# Nanobody substitutions on a helical MATH-protein surface

The target, a MATH domain-containing protein from Brassicaceae, presents a mixed surface: greasy patches on its helices lie beside polar groups and acidic side chains. A binder has to cover the hydrocarbon without stranding polar atoms that would otherwise bond to water. All structures and binding effects here are computed, and nothing has been measured.

Target sequence (possibly a single domain): MGLEFRAKNQHLRTACMNVLLSLIETLCQSPQELSEEDLVEADNALAYMKDAGFKVDWLKKKLEEVK

Starting nanobody: QVQLVESGGGLVQAGGSLRLSCAASGNISSLHVMGWYRQTPGSQRELVATIAALGGRYAGNTNYVDSVKGRFTISGDNAKNTVYLQMSSLKPEDTAVYYCNLFQFFHYPGAAEDYWGQGTQVTVSS

Backbone model:
Amino acid sequence: MGLEFRAKNQHLRTACMNVLLSLIETLCQSPQELSEEDLVEADNALAYMKDAGFKVDWLKKKLEEVK
Amino acid sequence: QVQLVESGGGLVQAGGSLRLSCAASGNISSLHVMGWYRQTPGSQRELVATIAALGGRYAGNTNYVDSVKGRFTISGDNAKNTVYLQMSSLKPEDTAVYYCNLFQFFHYPGAAEDYWGQGTQVTVSS
Repeated sequence: MGLEFRAKNQHLRTACMNVLLSLIETLCQSPQELSEEDLVEADNALAYMKDAGFKVDWLKKKLEEVK
Repeated sequence: QVQLVESGGGLVQAGGSLRLSCAASGNISSLHVMGWYRQTPGSQRELVATIAALGGRYAGNTNYVDSVKGRFTISGDNAKNTVYLQMSSLKPEDTAVYYCNLFQFFHYPGAAEDYWGQGTQVTVSS
């Protein structure tokens, strides 16, 4: 349904943006706070966001530099 | 298999304060988003506030809908997988059922899921 779809897309977008902003802040200021498990979870989130249409390639590159 | 339990709702006079709590249990990733949404009858759930957990800590970025900025504060207790919504300067327009939400990612395609609490009623009288 169009209304249900739009609501789901807005919720999804909000969650993804919140994670993206948090990753950007951490990777730019304090990347050493992330464990190897955290880096795996970040990779999973970025892969999901790319499939959902977010432009995250630059952040995926930044994440690889921390590894 | 995440369960969310809200508490802290109730009846309060305009100008008053309430603190909502949402305790999360189950398979929770170190990277997730928790938040509060609210709903009045006949309307869609609307965003109130969100907070990200990264590295297992609720010290990430927060987000608020404009109508609550300066009045509501979302925070988290990392040790308890619990988030709070401190609501101050409450207005009758804040009357709604408040739902806790947790959103997290999985490894498989289509595998980002959200979980919702049962809701807690907040009623602000004039």

Numbering is sequential along each chain, not by an antibody scheme. Substitutions are always in the binder, and each variant is compared with the reference, the best design so far, initially the starting nanobody.

## 1. Positions 50, 51 and 101

Threonine 50 to asparagine, isoleucine 51 to tyrosine and asparagine 101 to leucine give a predicted loss. In CDR2, Asn50 keeps the hydrogen bond to target Asn18, which Tyr51 only grazes. CDR3's Leu101 packs against target His11 but cannot hydrogen-bond to it, and binder Tyr37 loses its bond there too. That histidine may need polar partners.

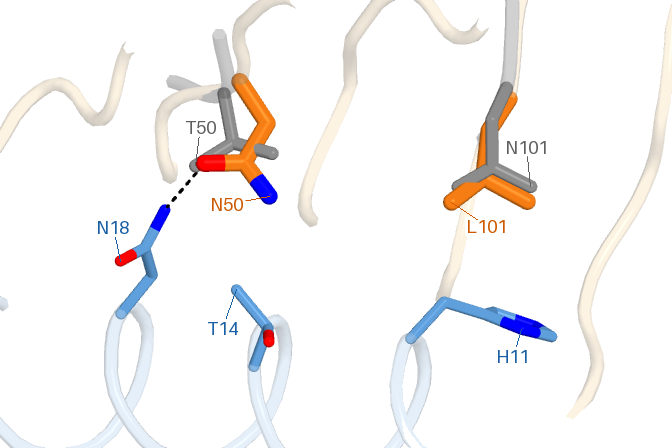
Threonine 50 to asparagine and asparagine 101 to leucine near target His11, Thr14 and Asn18, with old side chains gray, new ones orange and target residues blue. Throughout, dashed lines are the polar contacts of just the one model drawn; the text goes by what most predictions agree on, which may be fewer bonds.

## 2. Positions 107, 111 and 112

Histidine 107 to tyrosine, alanine 111 to tryptophan and alanine 112 to leucine, all in CDR3, are expected to hurt. Tyr107 reaches target Val40, Leu112 stays against target Tyr48, and Trp111 finds no lasting partner. These contacts do not explain the loss.

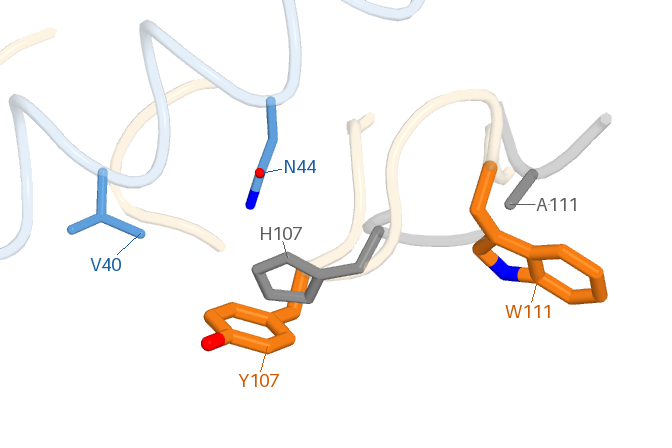
Histidine 107 to tyrosine and alanine 111 to tryptophan, with target Val40 and Asn44.

## 3. Positions 57, 103 and 112

With arginine 57 to tryptophan, phenylalanine 103 to tyrosine and alanine 112 to tyrosine, the predicted effect is strongly negative. No reliable placement emerges. Tryptophan cannot reproduce Arg57's salt bridge to target Glu33, and Tyr103 would bring a hydroxyl toward nonpolar target Leu12 and Ala15; either could contribute.

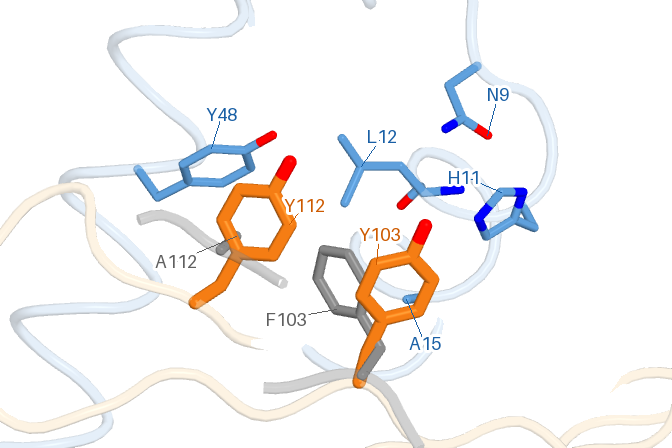
Phenylalanine 103 to tyrosine and alanine 112 to tyrosine, with target Leu12, Ala15 and Tyr48.

## 4. Positions 54, 55 and 105

Leucine 54 to isoleucine, glycine 55 to aspartate and phenylalanine 105 to serine produce a large predicted loss. The binding geometry becomes uncertain. In the reference, Phe105 covers target Cys16, Val19, Ala45, Tyr48 and Met49, a patch serine is too small to fill. Asp55 may also repel target Asp38.

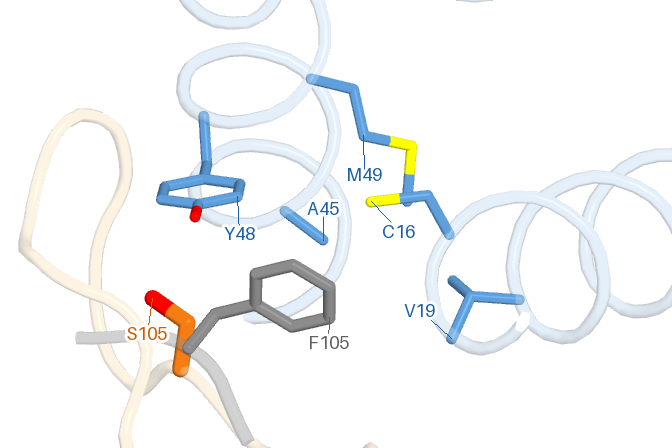
Phenylalanine 105 to serine, overlaid on the reference pose, with target Cys16, Val19, Ala45, Tyr48 and Met49.

## 5. Positions 54, 55 and 105

Leucine 54 to valine, glycine 55 to asparagine and phenylalanine 105 to aspartate are expected to make a much weaker binder. Again the complex is poorly defined. Asp105 would put charge into a hydrophobic patch, while Val54 offers less surface to target Leu23, Thr26 and Leu34.

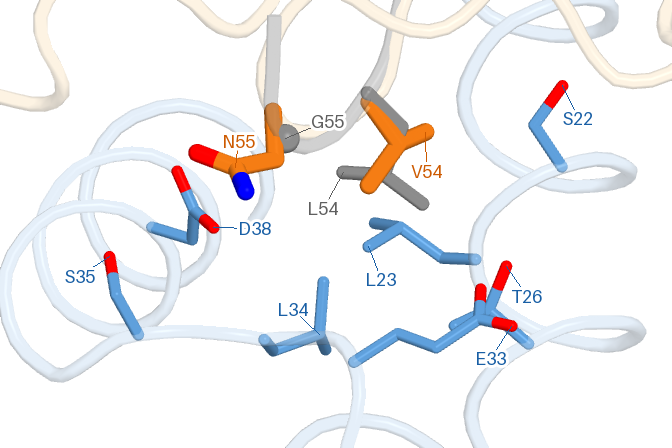
Leucine 54 to valine and glycine 55 to asparagine, overlaid on the reference pose, with target Leu23, Thr26, Leu34 and Asp38.

## 6. Positions 55, 103 and 114

The predicted effect of glycine 55 to isoleucine, phenylalanine 103 to isoleucine and aspartate 114 to isoleucine is negative. Ile55 gains packing against target Glu33, Leu34 and Asp38, and Ile103 still covers target Leu12 and Ala15. However, target His11 loses its hydrogen bonds from binder Asp114 and Asn101, which may outweigh the added packing.

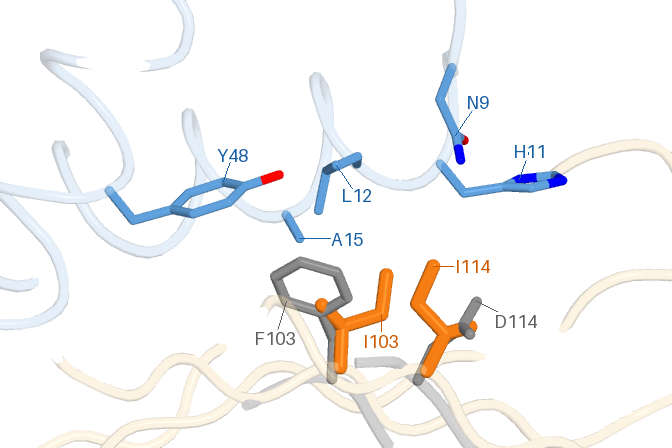
Phenylalanine 103 to isoleucine and aspartate 114 to isoleucine, with target Asn9, His11, Leu12 and Ala15.

## 7. Positions 50, 103 and 114

Threonine 50 to phenylalanine, phenylalanine 103 to tryptophan and aspartate 114 to histidine are expected to weaken binding. The nanobody shifts, and Trp103 holds target Leu12 but not Ala15. Phe50 drops the bond to target Asn18, while positions 37, 101 and 114 all release target His11. The bulkier rings may disturb this polar network.

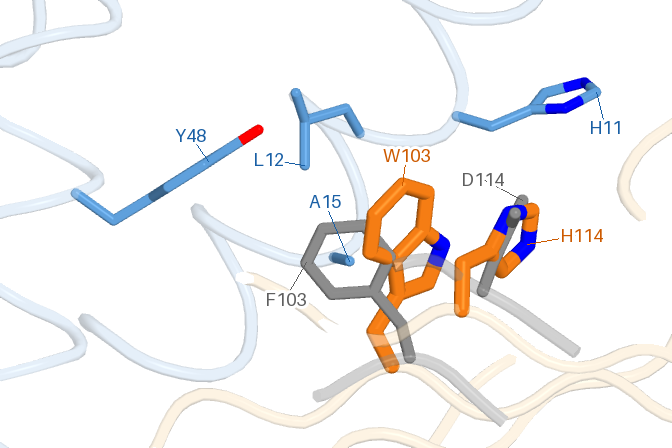
Phenylalanine 103 to tryptophan and aspartate 114 to histidine, with target His11, Leu12 and Ala15.

## 8. Positions 30, 55 and 105

Serine 30 to tyrosine, glycine 55 to phenylalanine and phenylalanine 105 to tryptophan bring a large predicted loss. CDR1's Tyr30 trades a hydrogen bond to target Asp38 for packing on target Glu41, and Trp105 misses target Ala45. Phe55 reaches target Leu23 and Leu34 as binder Leu54 loses target Thr26 and Leu34, suggesting that these neighbors compete for space.

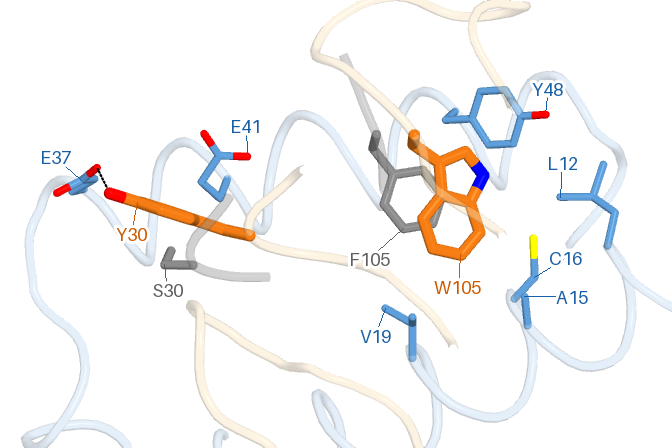
Phenylalanine 105 to tryptophan and serine 30 to tyrosine, with target Val19, Glu41 and Tyr48.

## 9. Positions 29, 52 and 54

Serine 29 to arginine, alanine 52 to leucine and leucine 54 to threonine are expected to hurt. Arg29 gains a salt bridge to target Glu41, but Thr54 gives up target Leu23 and Thr26. Leu52 lies against target Ser22 instead of Asn18, and binder Val33 leaves target Ala15 and Asn18. The new ion pair apparently cannot offset the altered packing.

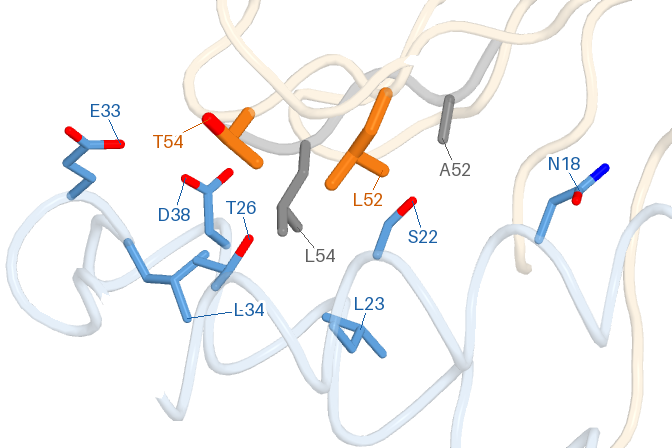
Leucine 54 to threonine and alanine 52 to leucine, with target Asn18, Ser22, Leu23, Thr26 and Leu34.

## 10. Positions 31, 55 and 105

For leucine 31 to glycine, glycine 55 to asparagine and phenylalanine 105 to tyrosine, the predicted effect is strongly negative. The model finds no dependable arrangement. Gly31 lacks the side chain that covered target Val19 and Glu41, and Tyr105's hydroxyl may suit its hydrophobic surroundings poorly.

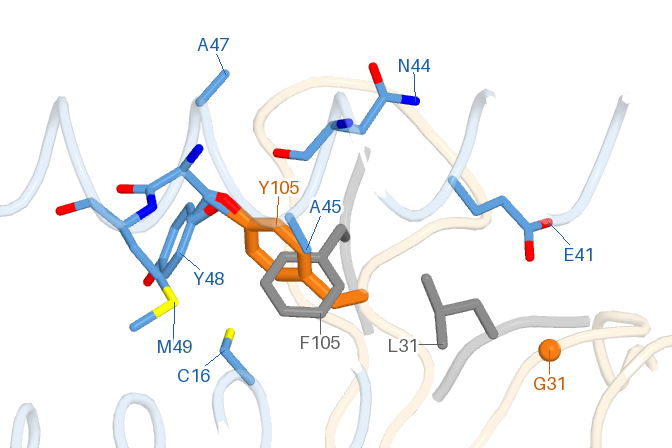
Phenylalanine 105 to tyrosine and leucine 31 to glycine, with target Cys16, Glu41, Ala45 and Tyr48.

## 11. Positions 32, 54 and 109

Histidine 32 to asparagine, leucine 54 to isoleucine and proline 109 to aspartate leave predicted binding essentially unchanged. Positions 32 and 109 have no persistent target contact before or after. Ile54 keeps target Leu23 and Thr26 and exchanges Leu34 for Ser22, seemingly an even trade. The starting design remains the reference.

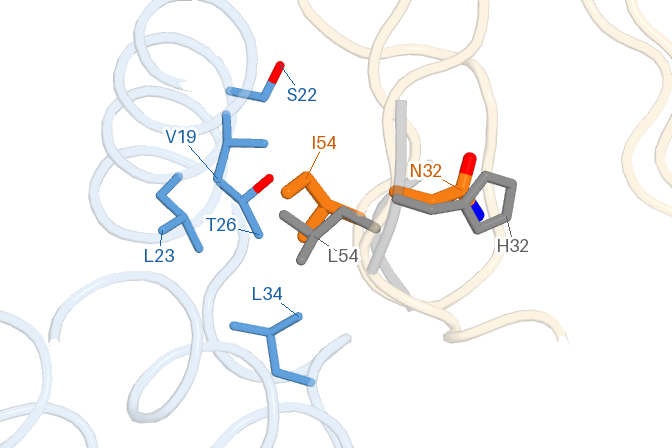
Leucine 54 to isoleucine and histidine 32 to asparagine, with target Ser22, Leu23, Thr26 and Leu34.

## 12. Positions 31, 54 and 112

Leucine 31 to isoleucine, leucine 54 to isoleucine and alanine 112 to valine give a predicted gain. Ile31 retains target Val19 and Glu41, adds Ala42, and hydrogen-bonds to Glu41 through its backbone. Ile54 sits as in variant 11, Val112 stays on target Tyr48, and binder Asn61 gains a bond to target Glu25. Compact branched side chains may fit more snugly, though none can be credited alone. All three carry forward into the new reference.

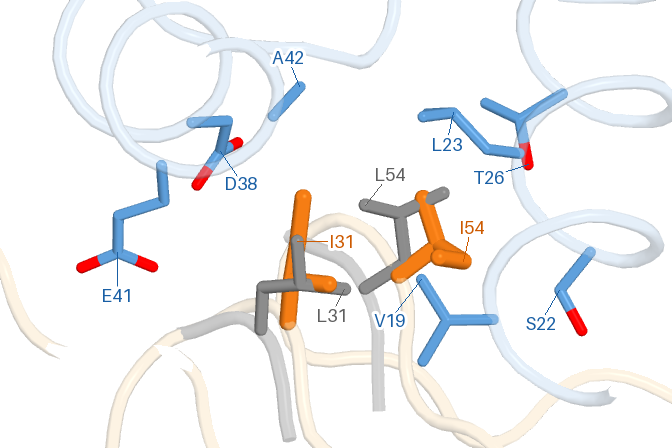
Leucine 54 to isoleucine and leucine 31 to isoleucine, with target Val19, Leu23, Thr26, Glu41 and Ala42.

## 13. Positions 30, 33 and 106

Serine 30 to aspartate, valine 33 to isoleucine and phenylalanine 106 to tyrosine are expected to yield a weaker binder. Ile33 adds target Val19, and Tyr106 preserves a backbone bond to target Asn44. The likely cost is Asp30, which places negative charge beside target Asp38 and Glu41, where serine's hydroxyl made hydrogen bonds.

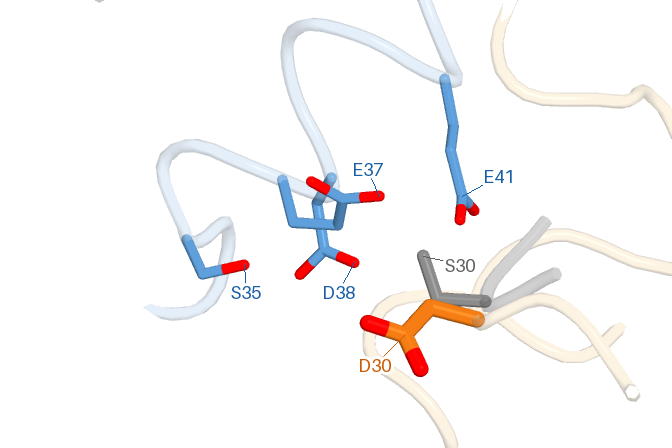
Serine 30 to aspartate, with target Glu37, Asp38 and Glu41.

## 14. Positions 31, 51 and 108

Isoleucine 31 to arginine, isoleucine 51 to valine and tyrosine 108 to phenylalanine are expected to hurt substantially. Arg31 forms salt bridges with target Glu37 and Asp38 but abandons Val19 and Ala42. Val51 makes no lasting contact, while Phe108 packs against target Leu20, Asn44, Ala45 and Tyr48. The nanobody moves and binder Ser30 loses its bond to target Asp38, so the new contacts may come at the expense of overall fit.

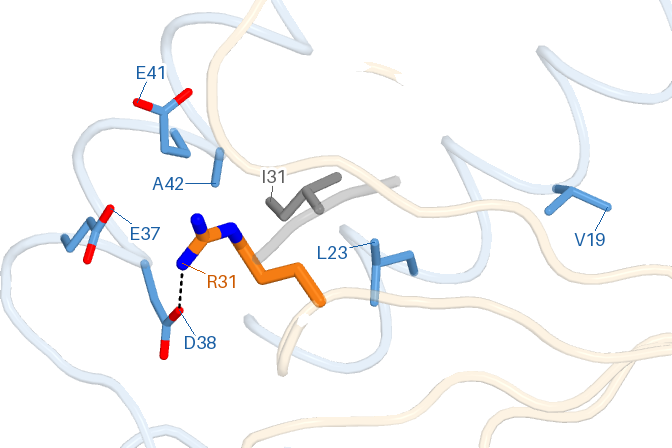
Isoleucine 31 to arginine, with target Val19, Glu37, Asp38 and Ala42.

## 15. Positions 57, 103 and 110

A large predicted loss follows arginine 57 to glycine, phenylalanine 103 to glycine and glycine 110 to alanine. The glycines remove both the salt bridge to target Glu33 and the ring over target Leu12 and Ala15. Ala110 meets target Tyr48 and binder Val112 reaches target Leu12, evidently too little compensation.

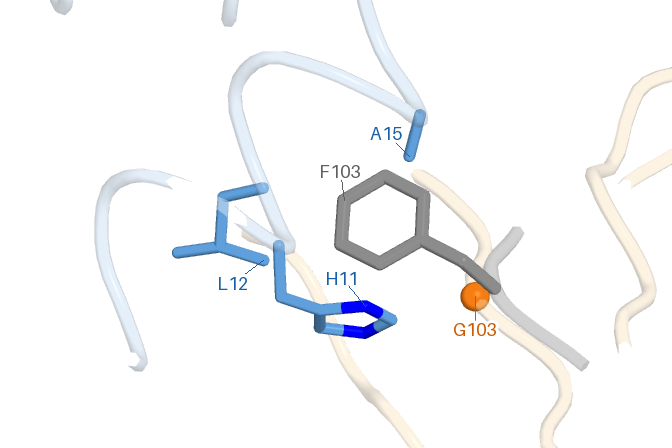
Phenylalanine 103 to glycine, with target His11, Leu12 and Ala15.

## 16. Positions 31, 55 and 105

Isoleucine 31 to alanine, glycine 55 to tyrosine and phenylalanine 105 to isoleucine are expected to make a far weaker binder. No trustworthy pose results. Smaller side chains at 31 and 105 would probably leave target Val19 poorly covered, while Tyr55 could crowd CDR2.

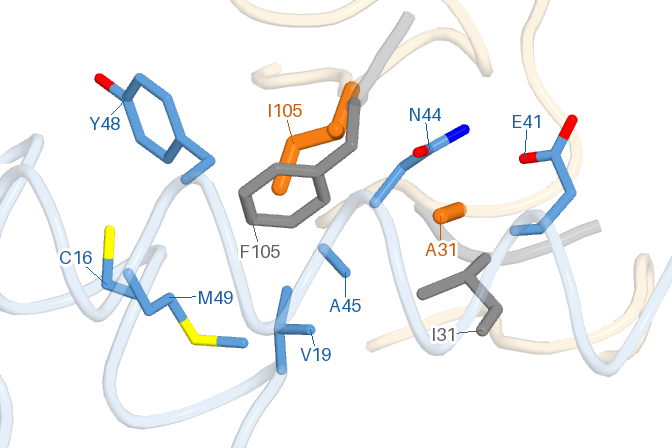
Phenylalanine 105 to isoleucine and isoleucine 31 to alanine, with target Val19, Glu41, Ala45 and Tyr48.

## 17. Positions 54, 57 and 114

The predicted effect of isoleucine 54 to leucine, arginine 57 to isoleucine and aspartate 114 to phenylalanine is strongly negative. Leu54 regains target Leu34 and Phe114 packs on target Leu12. The salt bridge to target Glu33 and Asp114's bond to target His11 both disappear, making these polar losses the likelier cause.

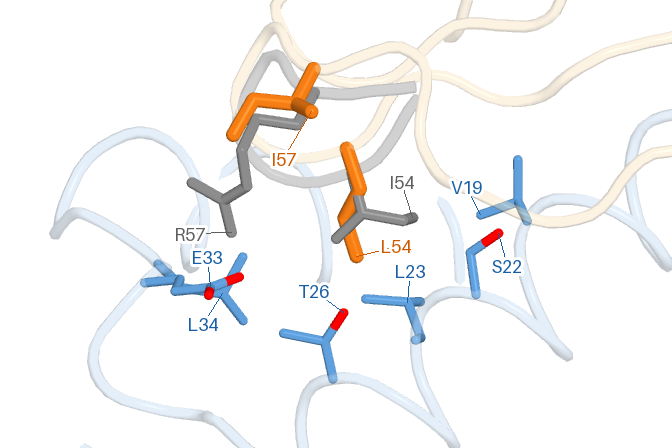
Isoleucine 54 to leucine and arginine 57 to isoleucine, with target Leu23, Thr26, Glu33 and Leu34.

## 18. Positions 31, 106 and 108

Isoleucine 31 to leucine, phenylalanine 106 to histidine and tyrosine 108 to lysine have a roughly neutral predicted effect. Leu31 keeps target Val19 and Glu41 but not Ala42. His106 loses the backbone bond to target Asn44, and Lys108 has no stable partner. These contacts appear dispensable, and variant 12 remains the reference.

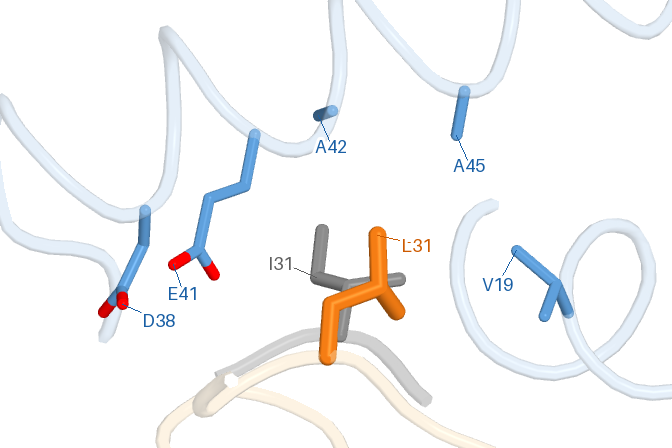
Isoleucine 31 to leucine, with target Val19, Glu41 and Ala42.

## 19. Positions 106, 107 and 109

Phenylalanine 106 to leucine, histidine 107 to arginine and proline 109 to serine are expected to make a stronger binder. Arg107 replaces histidine's hydrogen bond to target Glu41 with a salt bridge. Backbone bonds to target Asn44 disappear, Leu106 only brushes it, and Ser109 has no lasting contact. Charge pairing is a plausible, though not isolated, source of the gain. All three substitutions are kept.

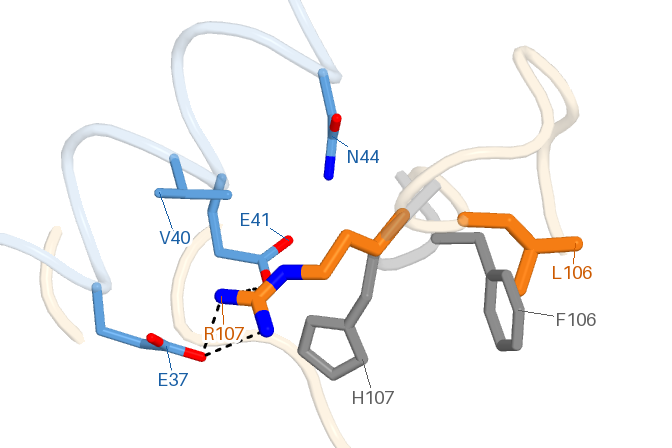
Histidine 107 to arginine and phenylalanine 106 to leucine, with target Glu37, Glu41 and Asn44.

## What this target favors

Variant 19 is the best design, carrying Ile31, Ile54, Leu106, Arg107, Ser109 and Val112. It is predicted to bind far more strongly than the starting nanobody, with moderate confidence in the interface.

Final sequence: QVQLVESGGGLVQAGGSLRLSCAASGNISSIHVMGWYRQTPGSQRELVATIAAIGGRYAGNTNYVDSVKGRFTISGDNAKNTVYLQMSSLKPEDTAVYYCNLFQFLRYSGAVEDYWGQGTQVTVSS

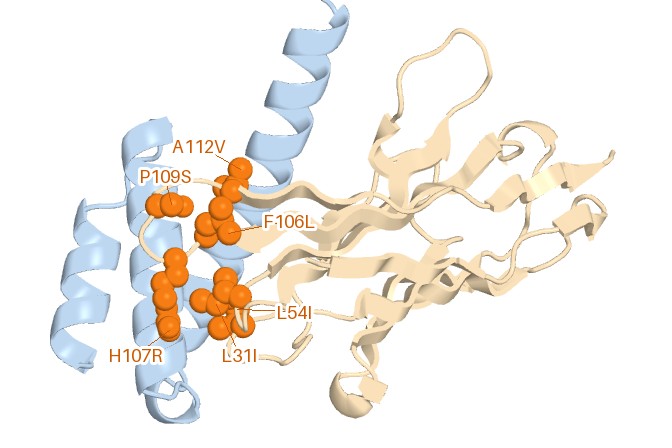
The final complex, with the target pale blue, the binder pale orange and side chains that differ from the start as orange spheres.

The predictions favor well-fitted hydrophobic side chains on the binder: Phe103 over target Leu12 and Ala15, Phe105 over target Cys16, Val19, Ala45 and Tyr48, and compact Val112 against that tyrosine. Isoleucine or leucine suits position 31 at target Val19 and position 54 at target Leu23 and Thr26. Every replacement of Phe105 accompanies a large predicted loss, but each also changes Gly55, so retaining both is the cautious choice.

They also favor polar partners: binder Tyr37 and Asp114 for target His11, Thr50 for target Asn18, Ser30 for target Asp38, and Arg107 for target Glu41. Binder Asn101 and Arg57 seem worth keeping because variants replacing them fare worse, although neither is among the final model's main contacts.

The predictions disfavor negative charge beside the target's acidic cluster, greasy replacements for hydrogen-bonding groups, bulk that crowds neighbors, and salt bridges gained at the cost of hydrophobic packing.